The starting design is a 63-residue minibinder set against a SAM-dependent methyltransferase from Gammaproteobacteria.

Target sequence: MMSVQLKWDQRYIDAKITDTSACNALTENSDLLPSHGDALDLACGLGGNAIFLAHHGLSVCAWDISPVAIGKLADYAAANKLNILADVRDIDLNPPEPQTFDIITVSYFLNRRLLPQLNHALRPNGLIFYQTFTDQNLSSQGPKSPDYLLRPNELLSAFSTLELRAYHEPGLAGNIHTGLRGQAWLIAQKIAS

Starting binder: MNDDRAYHVYLEVRNRAGHTFLAIIRYDANGRSEDEIQARAERRIAKRPHETALRSWLVEVER

This is the structural model for those sequences.
């Protein structure tokens, strides 16, 4: 069985960063972003979210387990003068510190043990953008194991102490051939106290 | 004569909890020595609160 790092390295070795983009939660709700601040793109892969955040004026930390992905992102950031620091990081061992980031983005990654730590890593008034696959996914896209699939309303439950700003989870309602299906996303804000 | 050298600087960094990770920063040499490039990378990491670079090394890459 391949290690998590080796599995992701193999997926990234031929990938082009120009073929990656930010997740829907981020691109469709960019009016919620501040003009400056510190951001974390967690499990960033090739850095679609990180690149998007840097273009909006944020100082970005981008973390992933794959040295291949991180190397490609570092090259892209240097070539385009983007304010991104890219780390090869096992986030089970190196979770984010409390009250460190104004913006956290997570896409296509689920580690339930980390969810409370993401809550704590937000600064007052900070926002989390979280998007990934659900167990109501009829496509062949995304993970197969229930360990990596959101259950109904799970993002709402995980971030229930934050104030909701936007939420998307259509499930199997209506015409399943339209809209963003098999995924959910949430944007929530830690209110200053 | 143009300077075609480019590097990834790998930095082993320790967090507040004592766990380590790697940062990767890309530099085109632009006439700088490897020591100057390494020092630039280390200064950039030193700006991070509560994280310390333990060591670093350069790997030459295509420009």
């Amino acid at each position: 069985m391949m290690s998590v790092q080796l599995k992701w390295d193999q997926r990234y070795i031929d990938a082009k960063i120009t073929d990656t983009s930010a997740c829907n939660a981020l691109t469709e709700n960019s009016d919620l972003l501040p003009s400056h601040g510190d951001a974390l793109d967690l499990a960033c892969g090739l850095g679609g979210n990180a690149i998007f955040l840097a273009h909006h004026g944020l100082s970005v930390c981008a973390w992933d387990i794959s040295p291949v992905a991180i190397g490609k992102l570092a090259d892209y950031a240097a070539a385009n003068k983007l304010n991104i620091l890219a780390d090869v990081r096992d986030i089970d061992l190196n979770p984010p510190e409390p009250q460190t980031f104004d913006i956290i983005t997570v896409s296509y990654f689920l580690n339930r043990r980390l969810l409370p730590q993401l809550n704590h890593a937000l600064r007052p008034n900070g926002l989390i953008f979280y998007q990934t696959f659900t167990d109501q996914n009829l496509s062949s896209q995304g993970p197969k194991s229930p360990d990596y699939l959101l259950r109904p309303n799970e993002l709402l439950s995980a971030f229930s102490t934050l104030e909701l700003r936007a939420y998307h989870e259509p499930g199997l309602a209506g015409n399943i051939h339209t809209g963003l299906r098999g995924q959910a996303w949430l944007i929530a804000q830690k209110i200053a106290s | 004569m143009n300077d075609d050298r480019a590097y990834h600087v790998y930095l082993e960094v320790r967090n507040r909890a004592g766990h380590t990770f790697l940062a990767i920063i890309r530099y085109d040499a632009n006439g700088r020595s490897e020591d100057e490039i390494q020092a630039r990378a280390e200064r950039r990491i030193a700006k991070r609160p509560h994280e310390t670079a333990l060591r670093s090394w350069l790997v030459e890459v295509e420009r």

The binder's second strand pairs with a target strand, its L22 and I24 making backbone hydrogen bonds to the target's V88 and A86. On one side, binder H8 and R26 meet a target helix carrying D75. On the other, the binder reaches target loop residues R89, L93, N94 and E97. Every structure and every effect on binding here is computed, not measured.

## Design 1: R16F and F21R

Binder R16 forms a salt bridge with target E97, while F21 rests against target D87, R89 and N94. Would a variant with R16F and F21R beat the starting design?

Probably not: it is predicted to fall short, with no reliable placement on the target. Losing the salt bridge or putting a positive charge near R89 could be responsible.

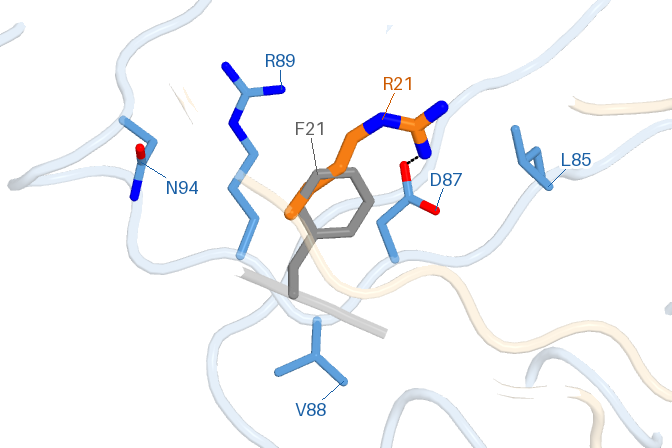
F21R among target L85, D87, V88, R89 and N94, with the old side chain gray, the new one orange and target residues blue. Throughout, dashed lines are the polar contacts of just the one model drawn; the description keeps to bonds found in a majority of the models.

## Design 2: T20L and F21L

Binder T20 has a backbone hydrogen bond to target N94, which F21 also touches. Should T20L with F21L count as a downgrade?

Yes, a large predicted one, and the pose is uncertain. Leucine may fit poorly at either position, but this pair cannot tell us which.

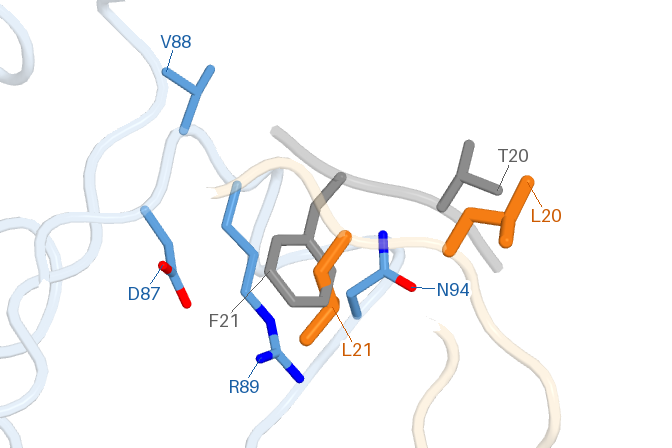
T20L and F21L beside target D87, V88, R89 and N94.

## Design 3: N15Y and E51S

Binder N15 hydrogen-bonds to target N94, and E51 pairs with the charge of target R89. Following N15Y and E51S, how does the binder compare?

It is predicted to bind worse, and no clear pose emerges. Disrupting either polar contact could account for that.

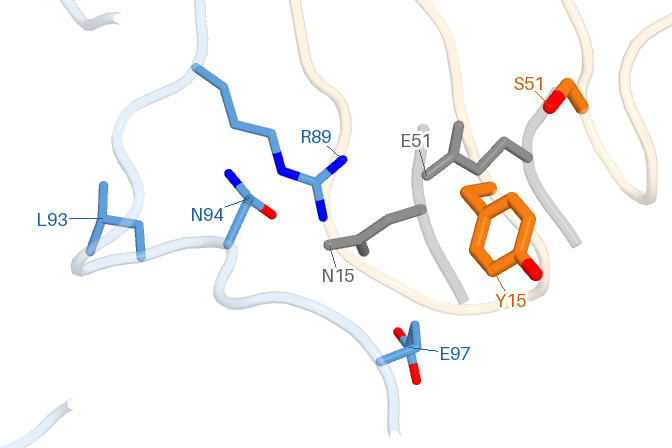
N15Y and E51S with target R89, L93, N94 and E97.

## Design 4: R26L

Binder R26 lies along target A74, D75 and A78, forming a salt bridge with D75. What would you expect from R26L?

Expect weaker binding. The new contacts are uncertain, but leucine cannot pair with aspartate, which suggests that hydrophobic packing alone is not enough here.

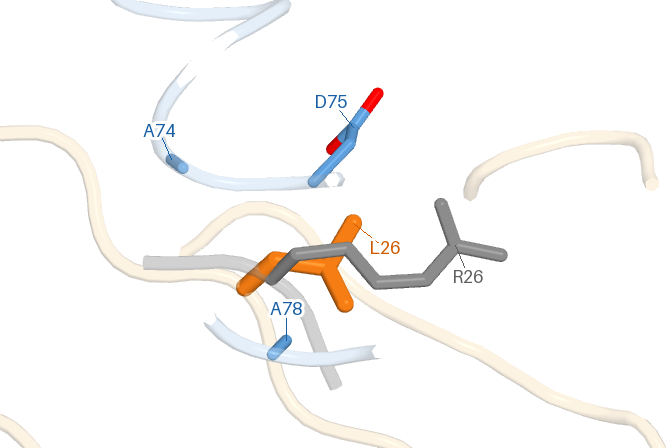
R26L facing target A74, D75 and A78.

## Design 5: F21L

This time F21L comes alone, replacing the ring that lies against target D87, R89 and N94. Would it outdo the starting design, still the running best?

Probably not: predicted binding falls far short, without a dependable pose. This substitution could therefore explain design 2 by itself. Branched, nonpolar leucine may suit this polar patch less well than a flat ring does.

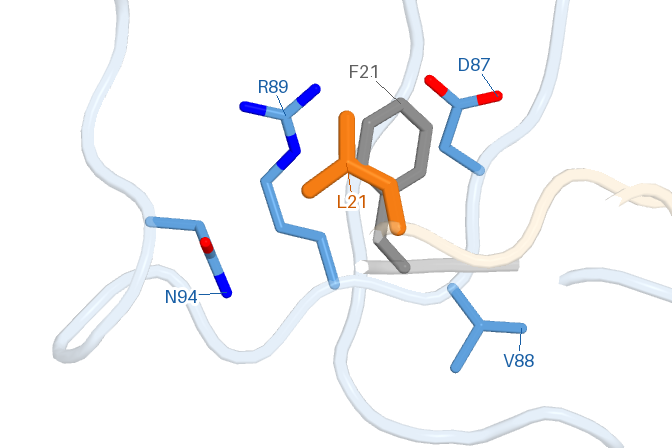
F21L beside target D87, V88, R89 and N94.

## Design 6: H8R

Binder H8 touches target G71 and hydrogen-bonds to D75. Is H8R a step down from the running best?

No, it is a large predicted step up, and it is carried forward. R8 keeps the G71 contact and forms a salt bridge with D75, probably because arginine offers more reach and a steadier positive charge than histidine. Binder I24 gains packing against target G71 and A74, while R26 loses its packing on A74 and R16 its packing on E97.

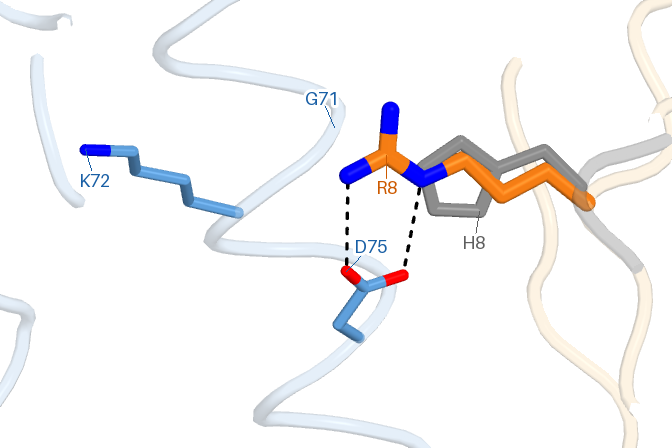
H8R with target G71, K72 and D75.

## Design 7: F21N and L22I

Binder F21 covers target D87, R89 and N94, and L22 meets target V88 through both backbone and side chain. How does binding compare after F21N and L22I?

It is modelled as better, and both substitutions join the running best. N21 hydrogen-bonds to D87 and touches R89, while I22 keeps the V88 contacts. Binder H19 shifts its packing from target L93 to N94, T20 loses its bond to N94, and R48 no longer sits near the like-charged target R89. Asparagine plausibly suits the polar patch, though neither substitution is tested alone.

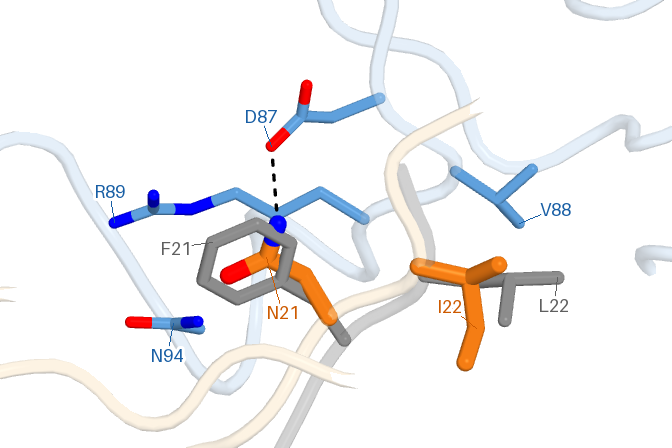
F21N and L22I along target D87, V88, R89 and N94.

## Design 8: H50F

Binder H50 sits in a loop with no lasting target contact. What should we expect from H50F?

Expect roughly unchanged binding, so H50 stays. F50 reaches target T100, but that peripheral contact seems to add little.

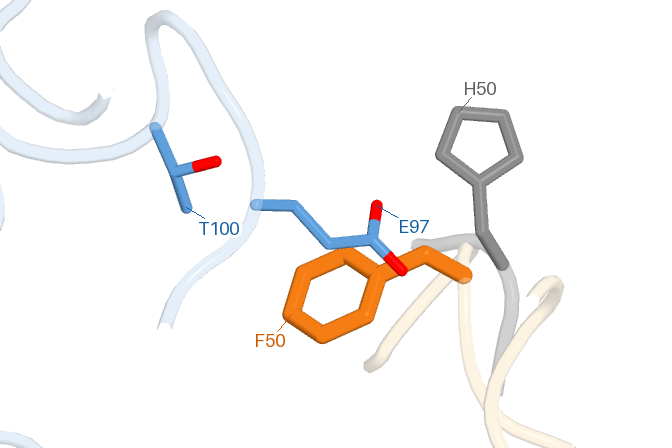
H50F near target E97 and T100.

## Design 9: R8W

Binder R8 touches target G71, hydrogen-bonds to its backbone and forms a salt bridge with D75. If built, would R8W beat the running best?

Probably not: it is predicted to be far worse and cannot be placed reliably. Tryptophan removes the charge, and its rigid bulk may also crowd the helix.

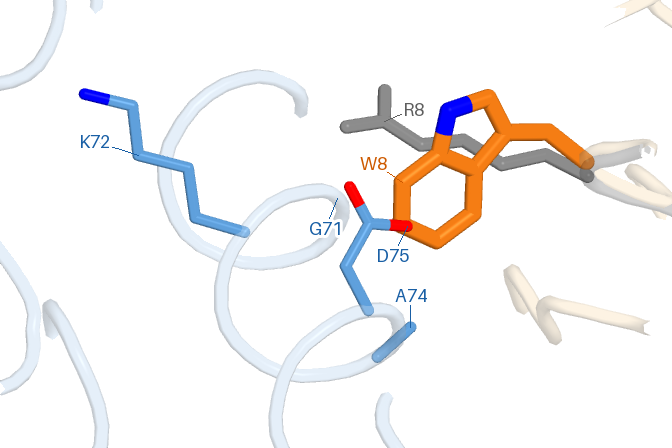
R8W, laid onto the earlier design's pose, beside target G71, K72, A74 and D75.

## Design 10: R40E and A53L

Neither R40, in the binder's helix, nor A53, in its third strand, steadily touches the target. Should R40E with A53L be considered a downgrade?

No, the pair is a predicted upgrade, and both are kept. Neither new residue makes a steady target contact, so the contacts do not explain the gain. An effect on the binder's own fold is possible.

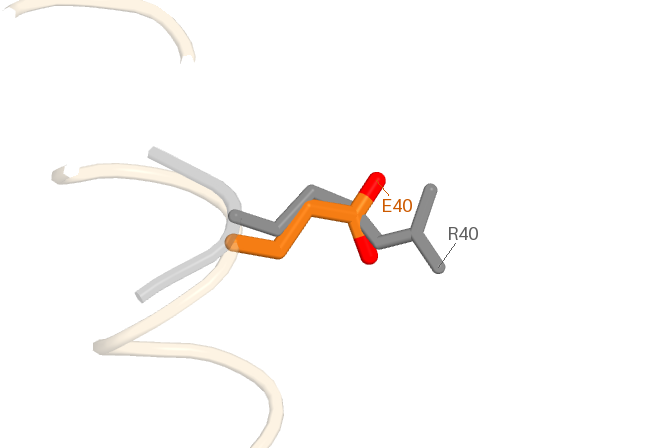
R40E, with no target residue close enough to show.

## Design 11: N2R and R55E

Binder N2, in a loop, and R55, in the third strand, also lack steady target contacts. Where do N2R and R55E leave the binder?

Its computed binding is far worse. The replacements do not engage the target either, leaving the loss unexplained by contacts. Perhaps the new charges disturb interactions within the binder.

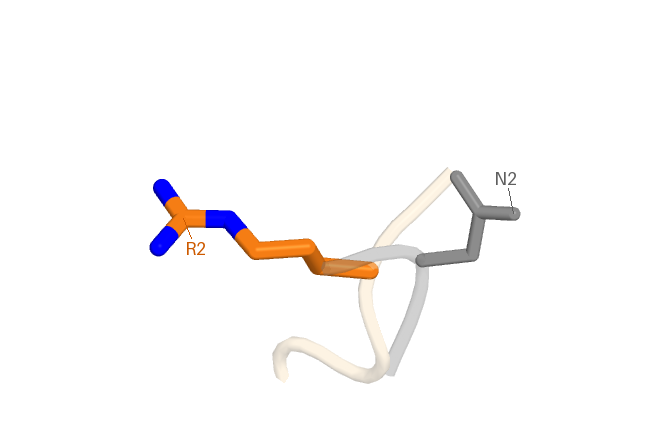
N2R, with no target residue near enough to draw.

## Design 12: H19R

Binder H19 hydrogen-bonds to the backbone of target L93 and leans on N94. What would H19R do?

Expect about the same binding, so the running best stands. Arginine reproduces both contacts, and binder T20 regains its backbone bond to N94 without evident benefit.

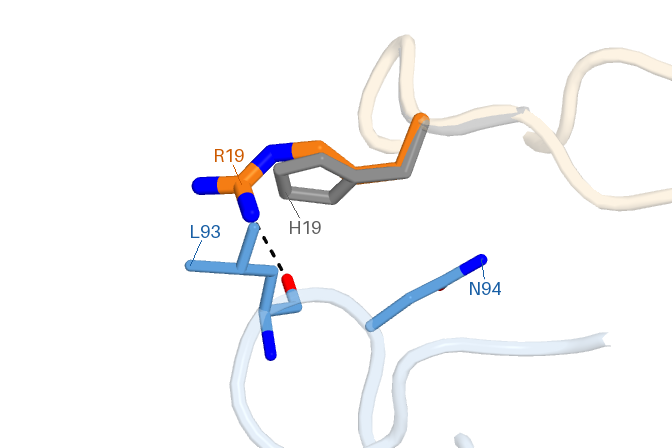
H19R beside target L93 and N94.

## Design 13: A17K and H19Q

Binder A17 only grazes target E97, while H19 contacts L93 and N94. Would A17K with H19Q beat the running best?

Probably not: they are predicted to be even, and neither substitution is kept. K17 finds no steady partner. Q19 keeps the L93 backbone bond and packs against L93 and N94, while binder N21 gains a hydrogen bond to N94. Position 19 appears to accept several hydrogen-bonding side chains.

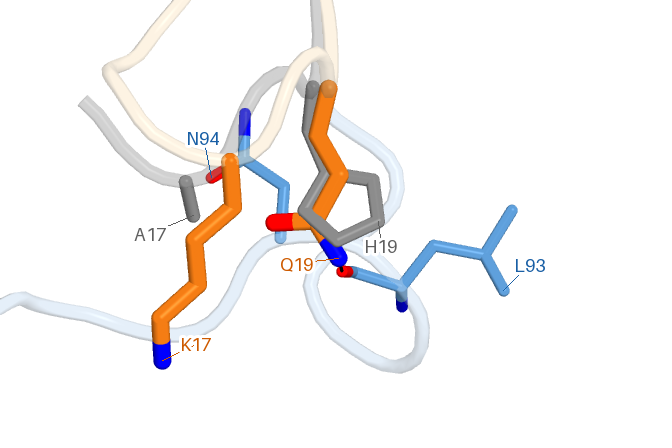
A17K and H19Q with target L93 and N94.

## Design 14: I22F and A23R

Binder I22 pairs backbones with target V88, and A23 just brushes target A86 and D87. Is I22F with A23R a step down?

Yes, according to the prediction. F22 preserves the backbone bond, and R23 packs against target L85 and D87, forming a salt bridge with the latter. However, binder R48 loses its own bridge to D87, binder E51 ends up near that like charge, and R16 trades its E97 bridge for a backbone hydrogen bond. The new charge pair may displace more than it adds, though F22 could also contribute.

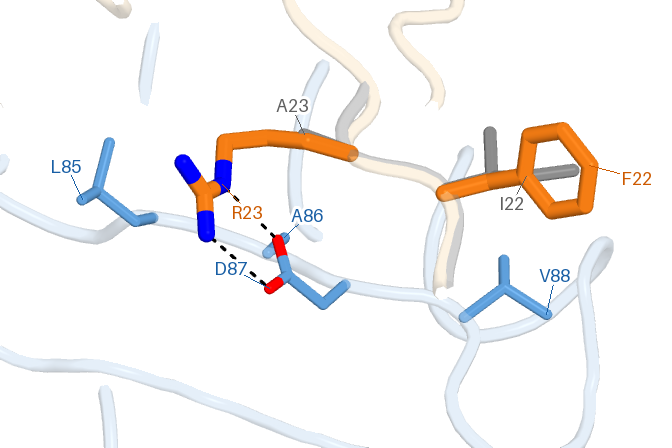
I22F and A23R along target L85, A86, D87 and V88.

## Design 15: R8G and A23P

Binder R8 contacts target G71 and D75, while A23 lightly touches the target strand. How does the binder fare with R8G and A23P?

Predicted binding is far worse, with no trustworthy pose. Glycine cannot make the D75 salt bridge, and proline may distort the pairing strand. Either could cause the loss.

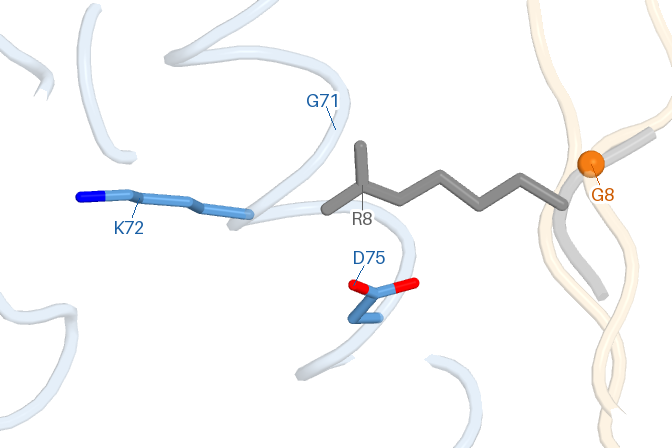
R8G beside target G71, K72 and D75.

## Design 16: R16H

Binder R16 reaches from a loop to form a salt bridge with target E97. What would you expect from R16H?

Expect little change in binding, so R16 stays. Histidine hardly reaches E97, suggesting that this bridge contributes little in the running best.

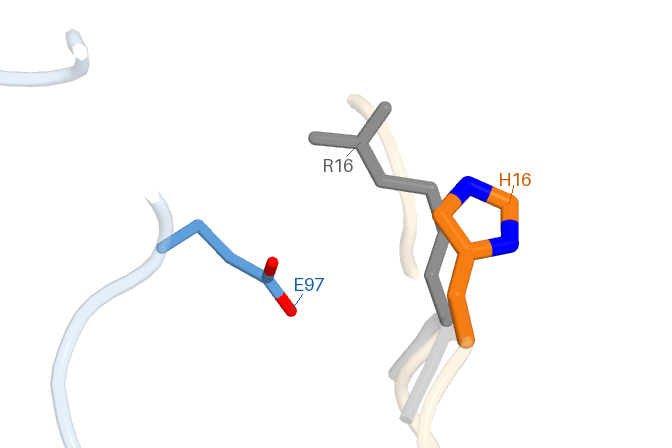
R16H near target E97.

## What the predictions favor

The best overall is design 10, which carries H8R, F21N, L22I, R40E and A53L. It is predicted to bind far better than the start, with a confidently modelled interface.

Final binder: MNDDRAYRVYLEVRNRAGHTNIAIIRYDANGRSEDEIQAEAERRIAKRPHETLLRSWLVEVER

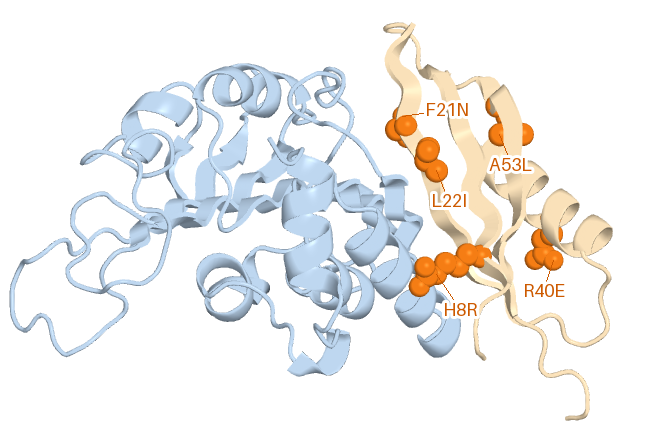
The whole final complex, with the target pale blue, the binder pale orange and side chains that differ from the start as orange spheres.

The predictions favor a binder strand that pairs with target V88 and A86 through positions 22 and 24, with hydrophobic I24 also packing against the target helix. Arginines at binder positions 8 and 26 suit target D75, and H8R is the clearest single gain. Polar asparagine at 21, tested together with isoleucine at 22, suits the patch around target D87 and R89. Binder R44 and R48 cover target L85, R48 pairs with D87, and N15 hydrogen-bonds to N94. There is more freedom at binder position 19, where histidine, arginine and glutamine all bond to the target backbone, and at 16, which tolerates histidine.

The predictions disfavor removing the positive charge at 8 or 26 and placing leucine at 21. Paired substitutions also suggest caution with arginine at 21, phenylalanine at 22, arginine or proline at 23, and replacing N15 and E51 together. Positions away from the interface should not be assumed neutral, since substitutions there move predicted binding in both directions.